# A nanobody interface with a Streptomyces DUF4873 domain

The target was a DUF4873 domain-containing protein from an unclassified Streptomyces.

Target sequence: MPRHIESDAVLVIDGTEWAVYARVSIFGDGAQVKGWFGSLRSDDLRLERELLNARVAILRMPDGKEGLIRTSDGPSSRRGEVAFTGSGRPPA

Starting nanobody, numbered sequentially along the chain: QVQLVESGGGLVQAGGSLRLSCAASGATSGVYAYTWFRQAPGKEREFVAAVIVTFDLTTYLPSVKGRFTISRDNAKNTVYLQMSSLKPEDTAVYYCGGIKLDEEDPAEFYIYWGQGTQVTVSS

A model of the two together, with the target as the first chain:
Amino acid sequence: MPRHIESDAVLVIDGTEWAVYARVSIFGDGAQVKGWFGSLRSDDLRLERELLNARVAILRMPDGKEGLIRTSDGPSSRRGEVAFTGSGRPPA
Amino acid sequence: QVQLVESGGGLVQAGGSLRLSCAASGATSGVYAYTWFRQAPGKEREFVAAVIVTFDLTTYLPSVKGRFTISRDNAKNTVYLQMSSLKPEDTAVYYCGGIKLDEEDPAEFYIYWGQGTQVTVSS
Repeated sequence: MPRHIESDAVLVIDGTEWAVYARVSIFGDGAQVKGWFGSLRSDDLRLERELLNARVAILRMPDGKEGLIRTSDGPSSRRGEVAFTGSGRPPA
Repeated sequence: QVQLVESGGGLVQAGGSLRLSCAASGATSGVYAYTWFRQAPGKEREFVAAVIVTFDLTTYLPSVKGRFTISRDNAKNTVYLQMSSLKPEDTAVYYCGGIKLDEEDPAEFYIYWGQGTQVTVSS
């Protein structure tokens, strides 16, 4: 069943943890449709640059579940929010 | 309810371009995101691109990043997928999706799909 999660979360970039607010939409549960994507917001203005430089990161939800994310190159938003595409299993 | 109608598919040579359109109608004011998925014969439907309506944030399947661009024309209630540098591997039925969050439980969402449009890329 498709799910949407909005939560405080932790983003791990090269072993460094960042507090984020994550919005995650998850597709796929047994259907032929599989994928997940979303956005991250942070009070730390450096996060967007660090994530874009690293290109991949681990998103960890409050229940401890983790998922690998990738971002697009270039600017995402003037409001400190960046979109991502999930890779592999979602953190749900 | 949201109705979605895709158009713009067709046959194109490798390296060519197509622009897909997705005309949205109905109760579109509450849509959280529009998405494109595709399904090739014998494969699972896979995510291609999404635009999150707030701030028009976009994201892409890695294998199409740099080649495909999702966009919206809000005045026309239309979502586009501009595809360039097409490869035979991009051959699939492309589906437009509209995502609305459940107002009472935002952990749930509804997705509305179009009927799909065929894209065939010949070598």

All structures and binding effects described here were predicted by computation, and none was measured.

## CDR3 and the edges of the site

Round 1 tested Glu108Lys, a charge reversal at a CDR3 residue with no steady hold on the target. The variant was predicted to bind about as well as the starting design, which remained the running best. The lysine found no lasting partner either, although binder Phe55 gained a contact with target Glu81. Charge probably mattered little at so loosely engaged a position.

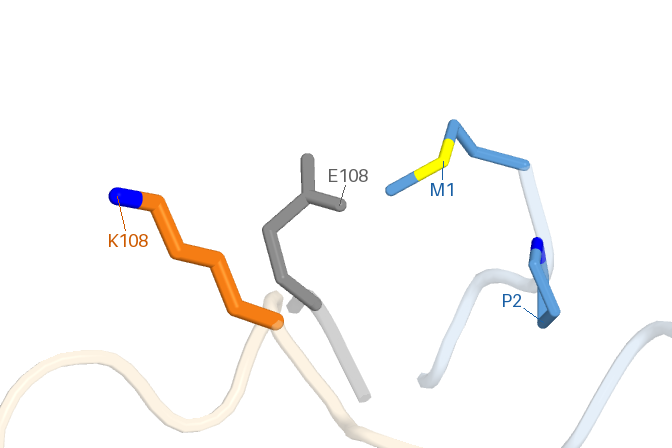
Glu108Lys near target Met1 and Pro2, with the old side chain in gray, the new one in orange and target residues in blue. The close-ups each come from a single predicted structure, whose polar contacts are dashed; the discussion ignores those that don't recur across predictions.

Round 2 combined Thr54Lys + Ile99Arg. Binder Thr54, in CDR2, had no persistent contact, whereas Ile99, in CDR3, lay against target Phe27 and Phe37. Predicted affinity turned out far lower, and the pair was dropped. The variant could not be placed reliably on the target. Burying a charged arginine against two aromatic rings may have been costly, but this round alone could not separate the swaps.

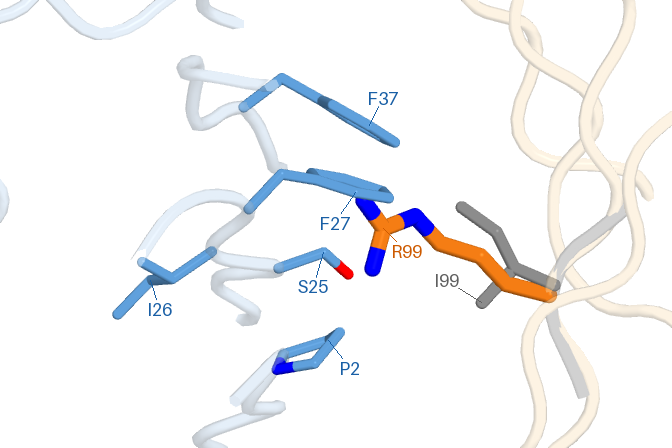
Ile99Arg, laid onto the earlier design's pose, with target Ser25, Phe27 and Phe37.

In round 3, Leu101Gly removed a CDR3 side chain that rested on target His4. The interface was predicted to become weaker, and leucine stayed. No dependable binding pose emerged. Glycine offers nothing to cover the histidine ring and makes the backbone more flexible, either of which could explain the loss.

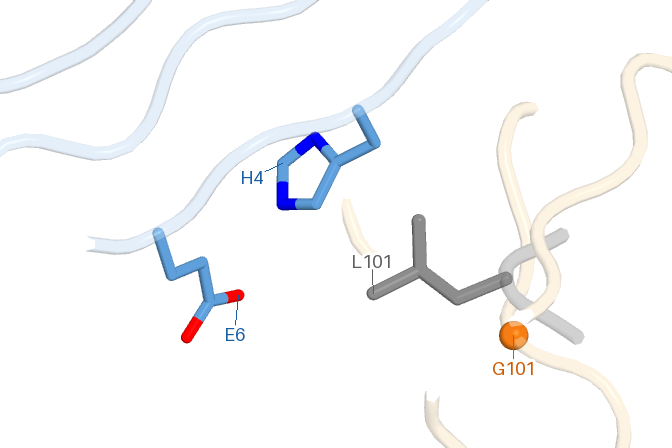
Leu101Gly beside target His4 and Glu6.

## CDR2 against the target's strands

Round 4 introduced Ile52Gln where the binder's isoleucine packed against target Gly38. The swap seemed to hurt predicted binding and was discarded. The model left the variant's placement uncertain. A glycine exposes a flat stretch of strand, which a branched hydrocarbon probably covered better than a flexible amide in need of hydrogen-bond partners.

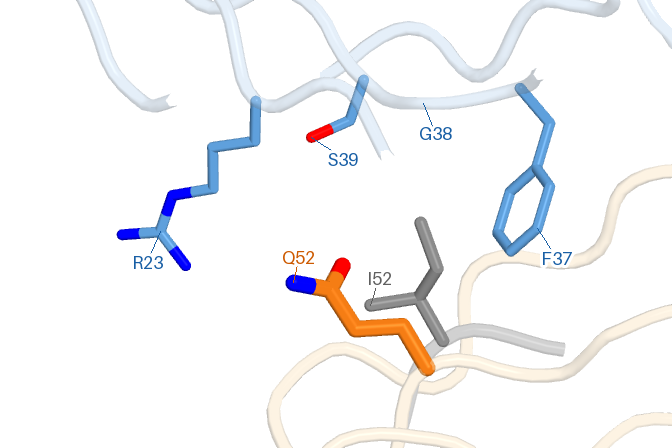
Ile52Gln with target Arg23, Phe37, Gly38 and Ser39.

Round 5 tested Thr59Asn. Binder Thr59 touched target Phe37, Ala83 and Phe84, and hydrogen-bonded to Thr85 and to the backbone of both Phe84 and Thr85. The variant was predicted to be a far worse binder than the running best and was rejected. It had no trustworthy pose. Asparagine is also small and polar, but it lacks threonine's methyl group and holds its polar atoms farther out, so it probably could not pack and hydrogen-bond in the same way.

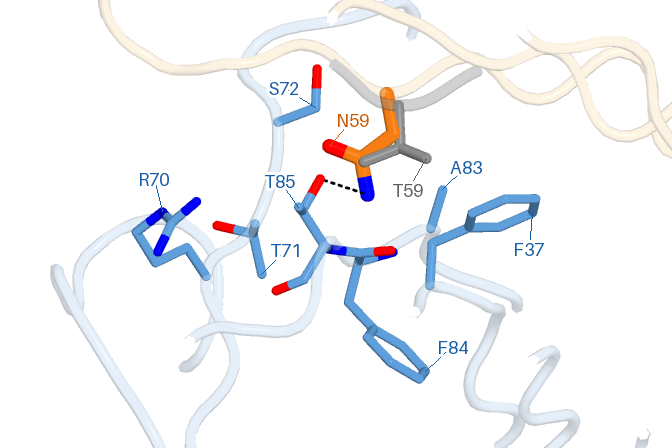
Thr59Asn with target Phe37, Ala83, Phe84 and Thr85.

## The aromatic patch

Round 6 paired Ala33Phe + Phe109Asn. Binder Ala33, in CDR1, sat against target Phe37, while Phe109, in CDR3, covered target Pro2, Arg3 and His4. Computed affinity came out lower, and neither swap was kept. The contacts could not be established with confidence. A ring in place of a methyl group may have crowded target Phe37, though a contribution from the asparagine could not be excluded.

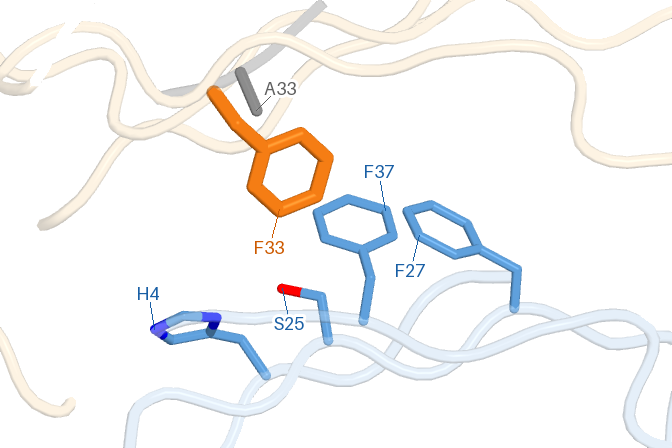
Ala33Phe with target His4, Ser25, Phe27 and Phe37.

In round 7, Ile99Val trimmed one carbon from the binder residue that spanned target Phe27 and Phe37. The modelled interface became weaker, so the starting design still stood. No reliable pose was found. Since valine retains both the branching and the nonpolar character, the loss suggested that this position depended on a close match of shape.

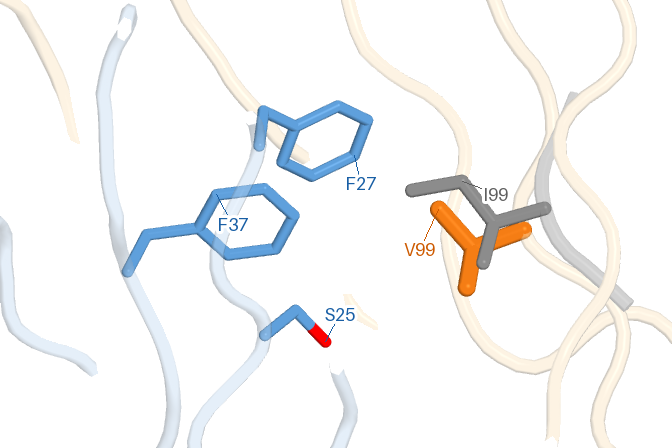
Ile99Val with target Ser25, Phe27 and Phe37.

## The CDR2 loop and neighbouring CDR positions

Round 8 examined Thr54Lys alone, replacing the CDR2 threonine that lacked a steady target contact. The swap appeared to help predicted binding, and the variant became the running best. Lys54 lay near target Arg23, a pairing of like charges that did not explain the gain. Elsewhere, binder Phe55 now packed against target Arg23 and Glu81, binder Thr35 reached target Phe37, and binder Tyr32 lost touch with Arg23. The benefit may therefore have come from a resettling of the loops. The result also pointed to Ile99Arg as the damaging swap in round 2.

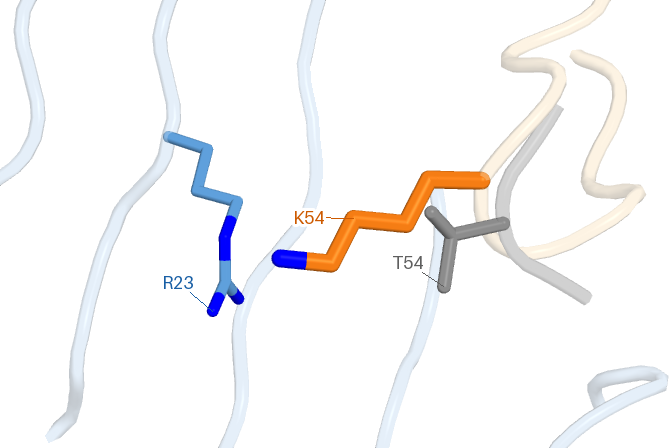
Thr54Lys beside target Arg23.

Round 9 added Phe55Leu + Leu101Phe. Binder Phe55 lay against target Arg23 and Glu81, and Leu101 against target His4. The variant was predicted to bind far worse than the running best and was set aside. Its position on the target was unresolved. Both sites stayed hydrophobic, which suggested that shape mattered at one or both of them.

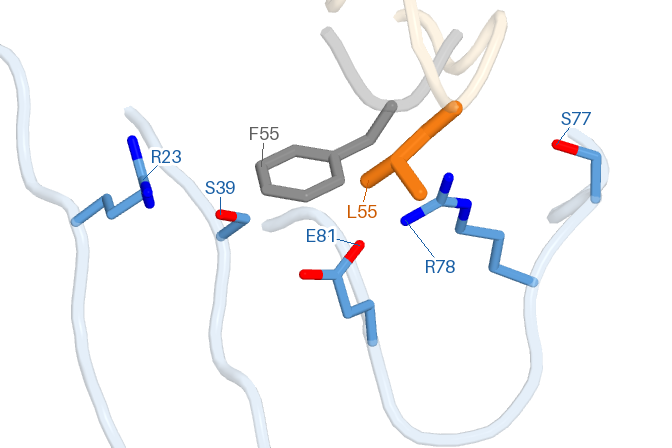
Phe55Leu with target Arg23, Ser77, Arg78 and Glu81.

Round 10 tested Leu57Thr at a CDR2 residue nestled among target Ser76, Ser77, Glu81, Val82 and Ala83. Predicted affinity fell steeply, and leucine was retained. The model settled on no convincing arrangement. Threonine, shorter and more polar, probably could not fill the space between the target's loop and the adjoining strand.

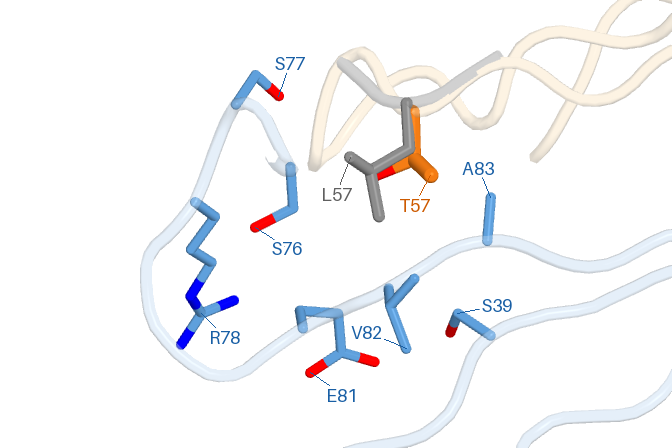
Leu57Thr, laid onto the earlier design's pose, with target Ser76, Ser77, Glu81, Val82 and Ala83.

In round 11, Ala33Leu enlarged the CDR1 side chain that met target Phe37. The interface was expected to become much weaker, and the swap was rejected. Again the pose was uncertain. Together with round 6, this suggested that the target's ring left room for little more than a methyl group, however hydrophobic the replacement.

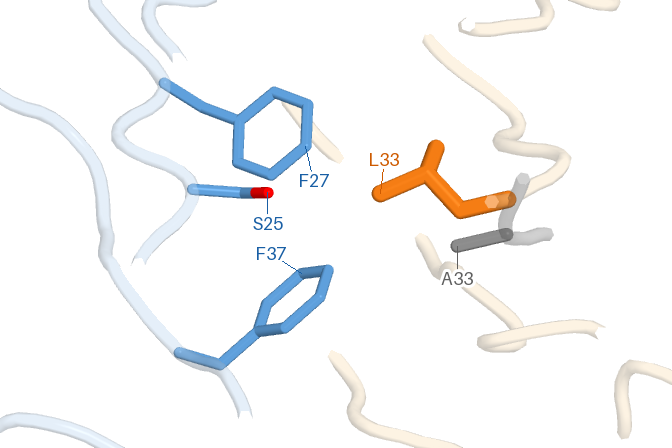
Ala33Leu with target Ser25, Phe27 and Phe37.

Round 12 isolated Phe55Leu, removing the binder ring that contacted target Arg23 and Glu81. It seemed to hurt predicted binding badly, leaving the Thr54Lys design as the running best. No credible pose was obtained. A flat ring can lie along an arginine and interact with its charge in a way that leucine cannot, which may account for the loss. This swap was enough to produce a drop like that of round 9, so the effect of Leu101Phe remained unknown.

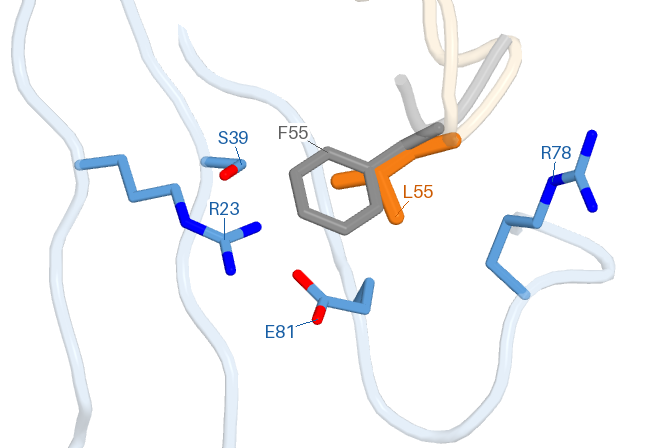
Phe55Leu with target Arg23, Ser39, Arg78 and Glu81.

## CDR3 and the target's N-terminus

Round 13 combined Glu108Lys + Phe109Ala. Binder Glu108 only grazed target Met1 and Pro2, while Phe109 packed against target Pro2, Arg3, His4 and Phe27. The variant was predicted to be a better binder than the running best and took its place, with both swaps carried forward. Lys108 had no stable contact, Ala109 touched only target Pro2, and binder Ile111 gained a contact with that proline. Removing the ring may have let CDR3 settle more comfortably against the N-terminus. Although Glu108Lys had been neutral in round 1, Phe109Ala was never tested alone, so the gain belonged to the pair.

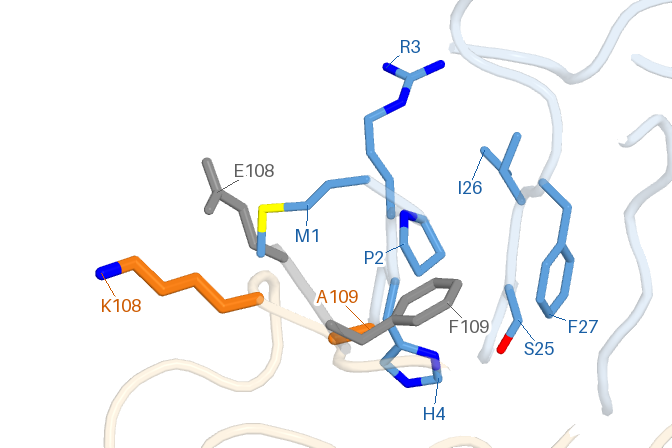
Glu108Lys + Phe109Ala with target Met1, Pro2, Arg3, His4 and Phe27.

Round 14 tested Ile111Leu, shifting the branch point of a CDR3 side chain that touched target Pro2 and Phe27. Computed affinity turned out higher, and this design became the running best. Leu111 kept the Phe27 contact and exchanged Pro2 for Arg3. Binder Ala107 formed a backbone-to-backbone hydrogen bond with target Arg3, binder Pro106 met target His4, and the framework's Phe37 reached target Gly35. In return, binder Thr59 and Ile99 lost contact with target Phe37, and binder Phe47 lost a backbone hydrogen bond to target Lys34. Leucine's shape probably allowed CDR3 to align more closely with the target's N-terminal backbone.

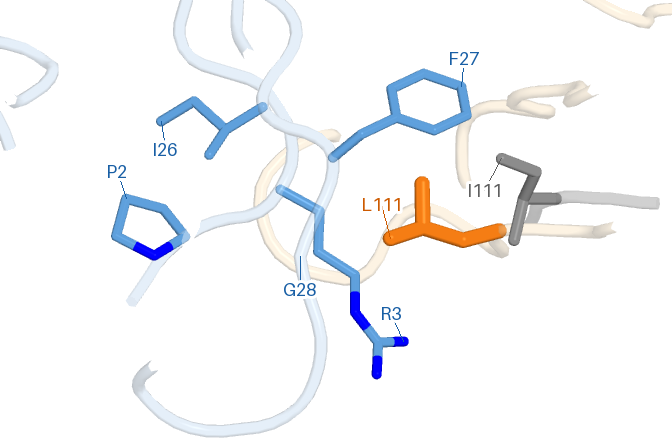
Ile111Leu with target Pro2, Arg3 and Phe27.

## Contacts at target Arg23 and Phe27

In round 15, Phe55Tyr added a hydroxyl to the CDR2 residue that packed against target Arg23, Arg78 and Glu81 and hydrogen-bonded through its backbone to Ser77. The predicted interface became weaker, and phenylalanine stayed. Tyr55 packed against Arg23 and hydrogen-bonded to it, but the other three contacts disappeared, and binder Lys54 was no longer near Arg23. Accommodating the hydroxyl apparently drew the residue away from the target's loop, at a cost that the new bond did not repay.

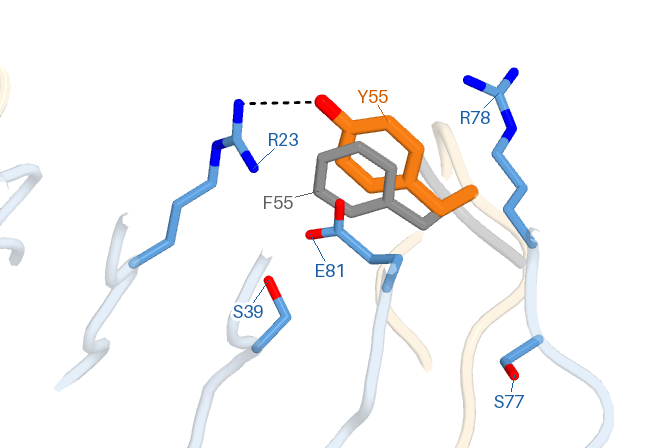
Phe55Tyr with target Arg23, Ser77, Arg78 and Glu81.

Round 16 enlarged two CDR3 residues through Ile99Phe + Ala109Leu. Binder Ile99 touched target Phe27, and the backbone of Ala109 hydrogen-bonded to target Arg3. The pair seemed to hurt predicted binding and was not adopted. Phe99 reached target Ser25, Phe27 and Phe37, and Leu109 covered target Pro2, Arg3 and His4. Other gains included a salt bridge from binder Glu44 to target Lys34. However, the backbone bonds from binder residues 107 and 109 to Arg3 vanished, as did the contact of binder Pro106 with His4. The added bulk may have disturbed the close backbone pairing, though neither swap could be blamed individually.

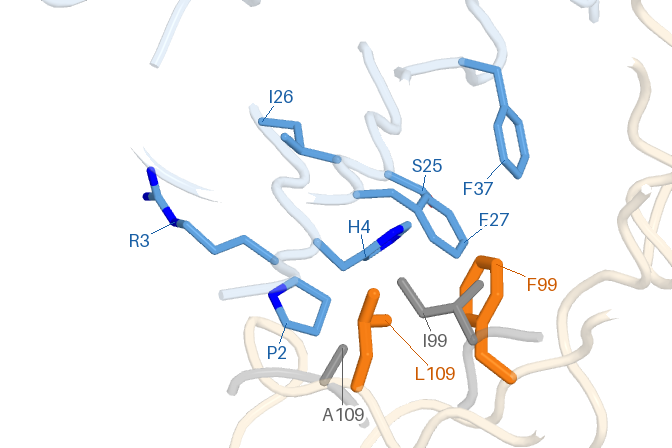
Ile99Phe + Ala109Leu with target Pro2, Arg3, His4, Ser25, Phe27 and Phe37.

## The interface as a whole

The best design was that of round 14, carrying Thr54Lys + Glu108Lys + Phe109Ala + Ile111Leu. It was predicted to bind far better than the starting nanobody, with a confidently modelled interface.

Its sequence was: QVQLVESGGGLVQAGGSLRLSCAASGATSGVYAYTWFRQAPGKEREFVAAVIVKFDLTTYLPSVKGRFTISRDNAKNTVYLQMSSLKPEDTAVYYCGGIKLDEEDPAKAYLYWGQGTQVTVSS

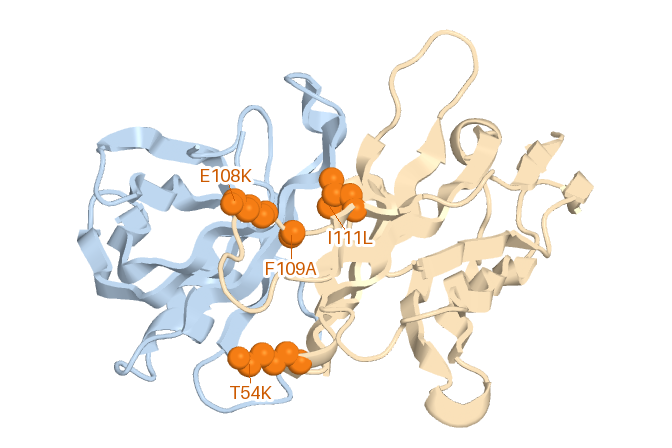
The final complex, with the target in pale blue, the binder in pale orange and side chains that differ from the start as orange spheres.

The predictions favored close-fitting, largely nonpolar cover for the target's Phe27, Phe37 and Gly38. On the binder, this meant a small alanine at 33, isoleucines at 52 and 99, and leucine at 111. Framework residues Phe37, Phe47 and Trp113 completed that surface but were never varied.

In CDR2, the models preferred phenylalanine at 55 between target Arg23 and Arg78, leucine at 57 against the target's loop and strand, and threonine at 59 for hydrogen bonds to target Phe84 and Thr85. Lysine was favored at 54, seemingly for an indirect effect. At the target's N-terminus, the favored arrangement had binder Leu101 against His4 and the CDR3 backbone bonded to Arg3 and His4, with alanine at 109 alongside a lysine at 108 that made no steady contact.

The predictions argued against bulk at binder position 33, a change of size or charge at 99, glycine at 101, and the polar replacements tried at 52, 57 and 59. Even conservative swaps at 55 were disfavored, as was extra CDR3 packing that came at the expense of backbone hydrogen bonds.